The starting design is a 123-residue nanobody directed at a bacterial Stage V sporulation protein S. Its CDR3 runs along a target strand and the loop that follows, while its CDR2 rests against a target helix.

Target sequence: MEVLRVASSSNPKSVAGAIAAVLEQDKQVELLAVGAGAVNQAVKSIAVTRGYVAPKGIELLTMIAFAKIEIDGNEKTAIKFLVEAR

Starting design: QVQLVESGGGLVQAGGSLRLSCAASGRTFSIKEMGWFRQAPGKERESVAAIILKYDVEHYADSVKGRFTISRDNSKNTVYLQMNSLKPEDTAVYYCAADRRIYIDPYVKPDYWGQGTQVTVSS

Residues are numbered sequentially along each chain, not by an antibody scheme. Binder I102 and I104 form backbone hydrogen bonds with target R5 in the strand, binder Y55 lies against the helix at target A21, V22 and Q25, and binder K32 in CDR1 forms a salt bridge with target E2. All structures and outcomes described here are computational predictions and may not reflect real binding. Each round alters the best design so far, called the parent.

Round 1 makes the CDR2 substitution H59L, where the histidine only grazes target S14. It seems from the prediction that H59L is favorable to binding, and it is carried forward. The leucine touches S14 just as lightly, so the contacts do not explain the gain.

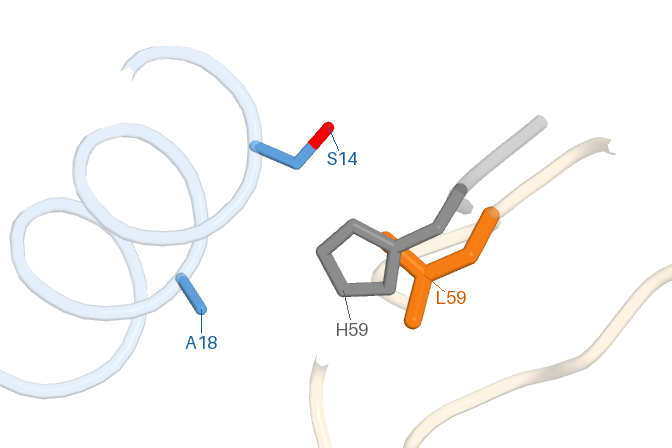
H59L is shown near target S14 and A18, with the old side chain gray, the new one orange and target residues blue. Here and below, any dashes link polar atoms that lie close in one sampled model; a bond that most other predictions lack is treated as absent in the text.

Round 2 combines I104Q and D105S in CDR3. Besides its backbone bond to target R5, I104 rests against target S14 and V15, while D105 brushes target S9 and S10. The variant is predicted to be strongly affinity-lowering and is dropped. It cannot be placed reliably on the target. A polar glutamine may suit the surface around V15 poorly, but the two substitutions are not separated.

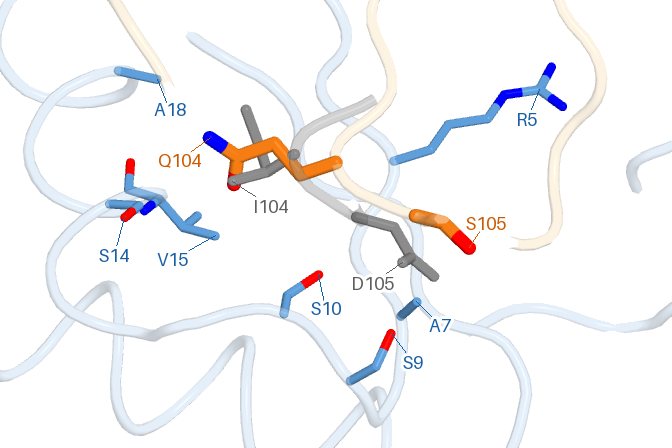
I104Q and D105S are shown with target R5, A7, S9, S10, S14, V15 and A18.

Round 3 introduces I102D in CDR3, replacing an isoleucine that lies against target E2 and L4 and pairs with the R5 backbone. Predicted affinity falls far below that of the parent, which is retained. No dependable binding arrangement emerges. Aspartate would put a negative charge beside E2 and remove the nonpolar contact with L4, either of which could be costly.

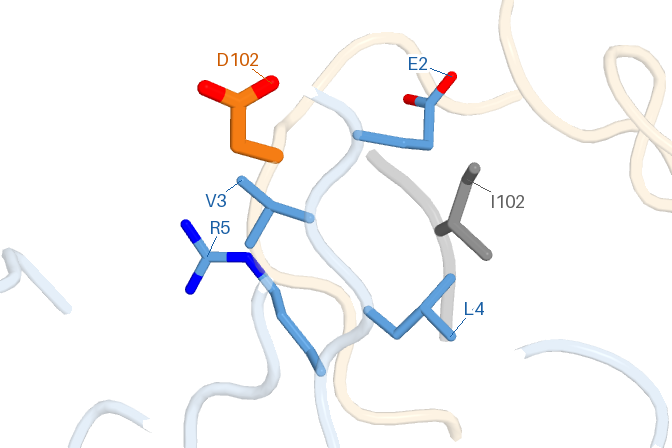
I102D, laid onto the parent's pose, is shown with target E2, V3, L4 and R5.

Round 4 pairs V57Y in CDR2 with I104V in CDR3. V57 scarcely reaches target A18 and A21, and I104 contacts target R5, S14 and V15. Modelled binding improves, and both substitutions are kept. Y57 spreads over target G17, A18 and A21, whose small residues plausibly leave room for a ring to lie against the helix. V104 keeps the isoleucine's contacts and adds a backbone hydrogen bond to target S10, while binder L59 settles against S14. Neither substitution can be credited alone.

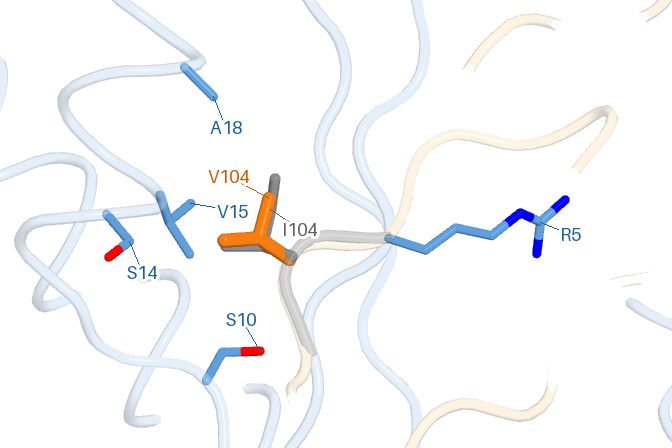
I104V is shown with target R5, S10, S14, V15 and A18.

Round 5 changes three consecutive CDR3 residues with D105N, P106L and Y107N. D105 touches target A7 and hydrogen-bonds to target S9, which P106 and Y107 also contact. Of the two, parent and variant, the better predicted binder is the variant, and it becomes the new parent. N105 hydrogen-bonds to both S9 and S10, N107 stays against S9, and L106 makes no lasting contact. Binder Y57 gains a hydrogen bond to the target S14 backbone, while V104 reaches target A18 but loses its backbone bonds to R5 and S10. An amide may suit this serine-rich loop, although the gain belongs to the set as a whole.

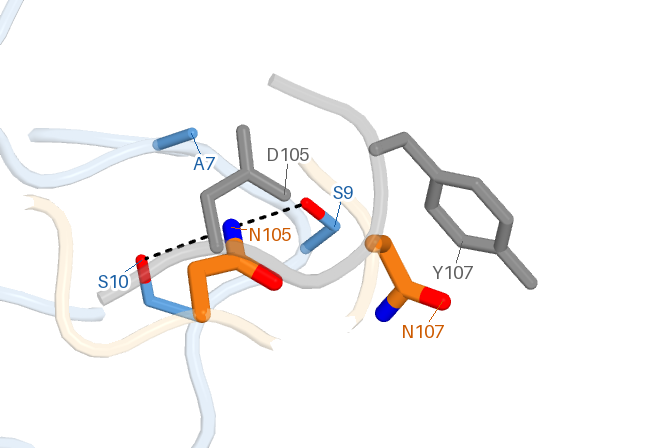
D105N and Y107N are shown with target A7, S9 and S10.

Round 6 tests I102L, at the isoleucine that meets target E2, L4 and R5. In the model, I102L appears highly unfavorable to binding, and the isoleucine stays. Leucine makes the same contacts, so they do not account for the loss. Isoleucine branches at the β-carbon and favors an extended backbone, a property that both leucine and aspartate lack and that may matter beside a target strand.

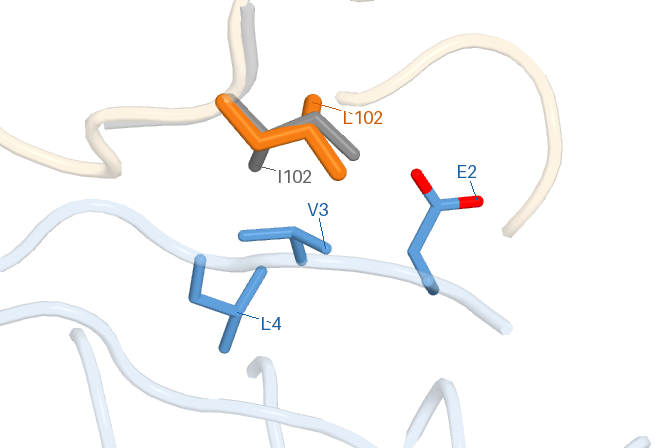
I102L is shown with target E2, V3 and L4.

Round 7 makes R101I in CDR3, where the arginine lies against target R5 despite their like charges. The variant is predicted to be affinity-lowering and is set aside. I101 still contacts R5 and binder Y103 gains a hydrogen bond to it, but binder N105 loses its bond to target S10. Removing the apparent repulsion brings no net benefit, perhaps because the arginine helps position the loop.

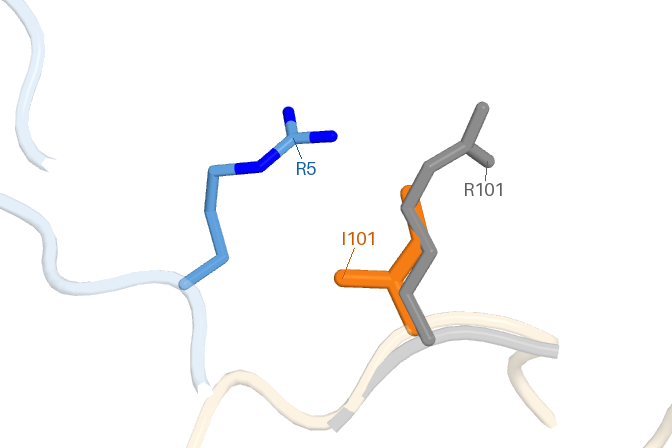
R101I is shown with target R5.

Round 8 combines K32R in CDR1 with Y103N and N105F in CDR3. K32 forms the salt bridge with target E2, Y103 leans on target R5, and N105 bonds to target S9 and S10. Computed affinity decreases sharply relative to the parent, and none of the three is kept. R32 hardly reaches E2, N103 remains against R5, and F105 has no stable partner. Binder Y57 also loses its bond to target S14. The weakened polar contacts are a likely cause, though no single substitution can be blamed.

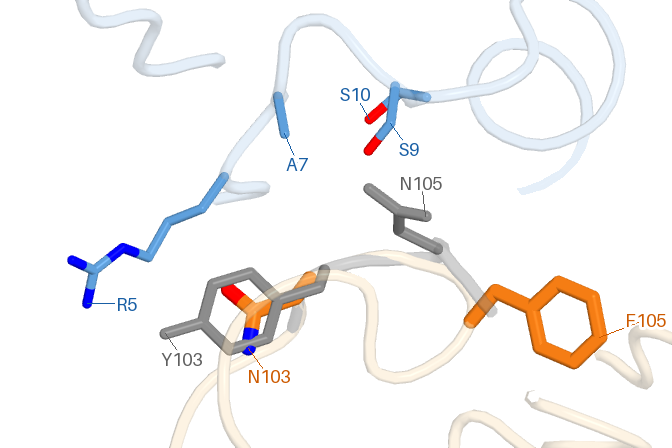
Y103N and N105F are shown with target R5, A7, S9 and S10.

Round 9 joins K32R with N107D, altering the partners of target E2 and S9, respectively. Predicted binding deteriorates greatly, and the parent stands. R32 preserves the salt bridge this time, but D107 only skims S9. Binder N105 loses its bonds to target S9 and S10, and V104 leaves target A18. The new charge may unsettle this end of CDR3, although a cost from K32R cannot be excluded.

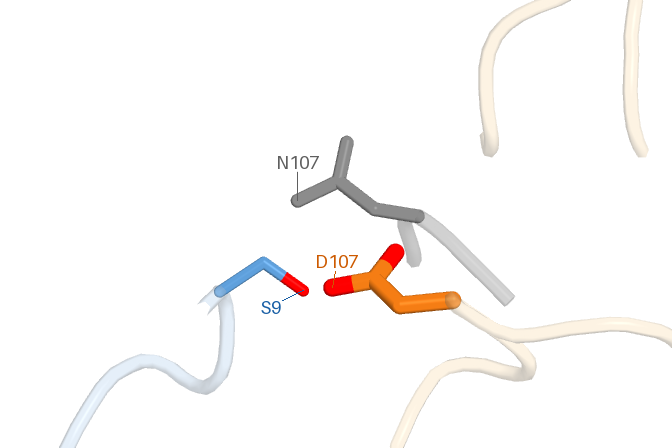
N107D is shown with target S9.

Round 10 introduces Y55S, R101W and I102Y. In CDR2, Y55 hydrogen-bonds to target E2 and D26 and covers A21, V22 and Q25, while R101 and I102 lie along the target strand. Between parent and variant, the parent is by far the better predicted binder and is retained. The model finds no convincing placement for the variant. Serine probably leaves a gap at the helix, and two large rings may crowd the strand.

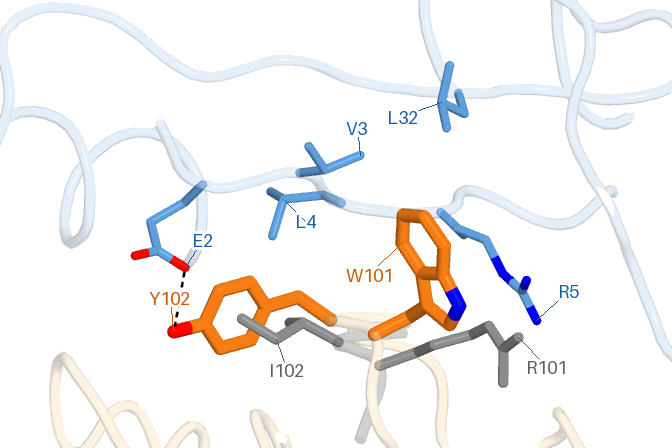
R101W and I102Y are shown with target E2, V3, L4, R5 and L32.

Round 11 makes Y57S, Y103Q and N105Q. Y57 bonds to the target S14 backbone and lies across the helix, Y103 contacts target R5, and N105 bonds to target S9 and S10. Together these seem very unfavorable to modelled binding and are discarded. S57 makes only faint contact with target G17 and A18, Q103 stays against R5, and Q105 touches target A7 and S10 without hydrogen bonding. Binder V104 regains its backbone bonds and trades target S14 for L4, which apparently cannot offset the lost helix coverage and serine bonds.

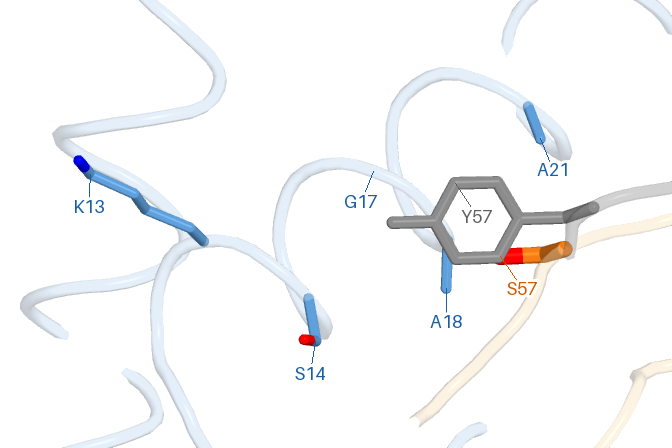
Y57S is shown with target K13, S14, G17, A18 and A21.

Round 12 tests R101E, reversing the charge of the binder residue that lies against target R5. The variant is computed to be affinity-lowering, so the arginine remains. E101 does form a salt bridge with R5, and binder V104 recovers its backbone bond to target S10. However, binder L59 leaves target S14, and N105 loses its bond to S10, as it does with R101I. This suggests that the arginine's influence on the loop outweighs local charge pairing.

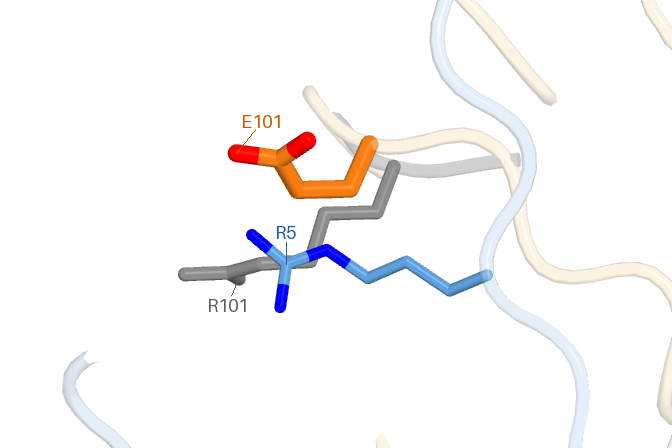
R101E is shown with target R5.

Round 13 replaces three tyrosines through Y55N, Y57H and Y103A. The first two cover the target helix between S14 and Q25, and the third rests on target R5. Expected affinity drops far below the parent's, and the variant is not kept. Its position on the target is too uncertain to assign contacts. The combined loss of aromatic surface is a plausible reason.

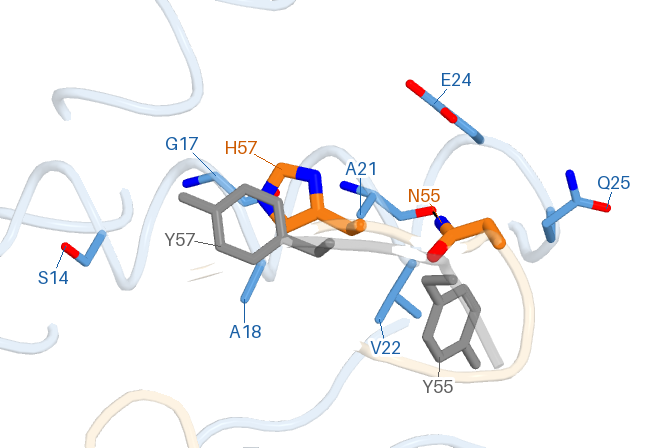
Y55N and Y57H are shown with target S14, G17, A18, A21, V22, E24 and Q25.

Round 14 combines Y55L and Y57G, at the same helix-facing tyrosines, with V104I, where the valine contacts target S14, V15 and A18. Modelled binding worsens greatly, and the parent is unchanged. Again no reliable complex is obtained. Because isoleucine at position 104 fits in the starting design, the missing tyrosines are the likelier cause, though they are not tested separately here.

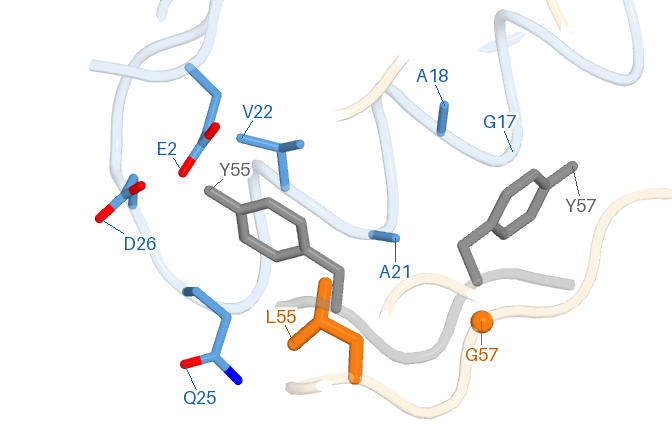
Y55L and Y57G are shown with target E2, G17, A18, A21, V22, Q25 and D26.

Round 15 makes N105S, shortening the side chain that hydrogen-bonds to target S9 and S10. Of the two designs, the parent is the better predicted binder, and it keeps its place. S105 bonds to S9 but merely touches S10. Binder V104 regains its backbone bonds to target R5 and S10, while Y55 loses its bond to target D26 and Y57 leaves target A21. Serine may be too short to bridge the loop as asparagine does.

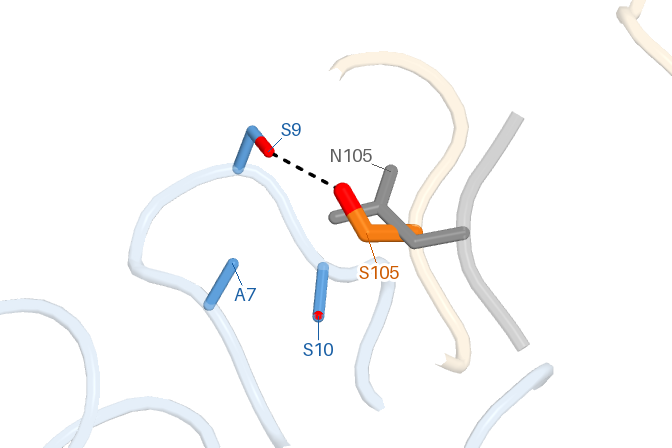
N105S is shown with target A7, S9 and S10.

Round 16 tests Y55W, at the tyrosine that bonds to target E2 and D26 and covers A21, V22 and Q25. The prediction suggests that Y55W is strongly unfavorable to binding, and it is dropped. W55 keeps a bond to D26, reaches target L4 and gains a backbone hydrogen bond with Q25, but gives up the E2 bond and the A21 contact. Binder K32 and K54 press against E2, while Y57 loses its bond to target S14 and L59 loses contact there. The larger ring probably shifts CDR2 out of its fit along the helix.

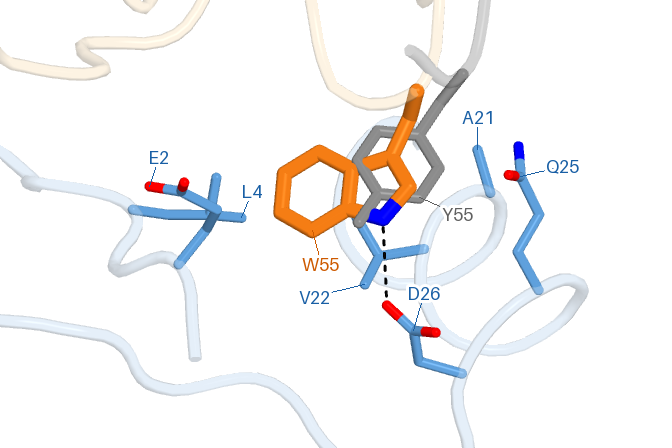
Y55W is shown with target E2, L4, A21, V22, Q25 and D26.

The best design overall is the round 5 variant, carrying V57Y, H59L, I104V, D105N, P106L and Y107N. It is predicted to bind far better than the starting design, and its interface is modelled with confidence.

Final design: QVQLVESGGGLVQAGGSLRLSCAASGRTFSIKEMGWFRQAPGKERESVAAIILKYDYELYADSVKGRFTISRDNSKNTVYLQMNSLKPEDTAVYYCAADRRIYVNLNVKPDYWGQGTQVTVSS

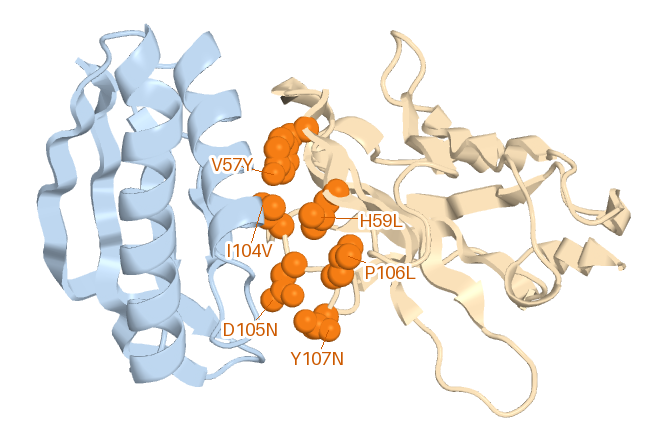
The final complex is shown with the target pale blue, the binder pale orange and the side chains that differ from the start as orange spheres.

The predictions favor a binder that covers the target's helix, strand and serine-rich loop together. On the helix, they favor tyrosine at binder position 55, which combines ring contact with hydrogen bonds to target E2 and D26, and tyrosine at 57, over target G17, A18 and A21. Leucine is preferred to histidine at 59, and a compact nonpolar side chain at 104 suits target V15. Along the strand, binder position 102 is the sensitive site, with isoleucine strongly preferred even to leucine. Arginine at 101 fares better than isoleucine or glutamate despite the nearby target R5. At the loop, asparagine at 105 bridges target S9 and S10. Binder K32, Y103 and N107 are best retained, although they are only ever changed alongside other residues.

The predictions argue against stripping the CDR2 tyrosines, enlarging position 55 to tryptophan, placing an acid at 102 or shortening 105 to serine. They also caution against judging a substitution by one new salt bridge or hydrogen bond, since several variants gain such a contact, lose others elsewhere and are predicted to bind less well.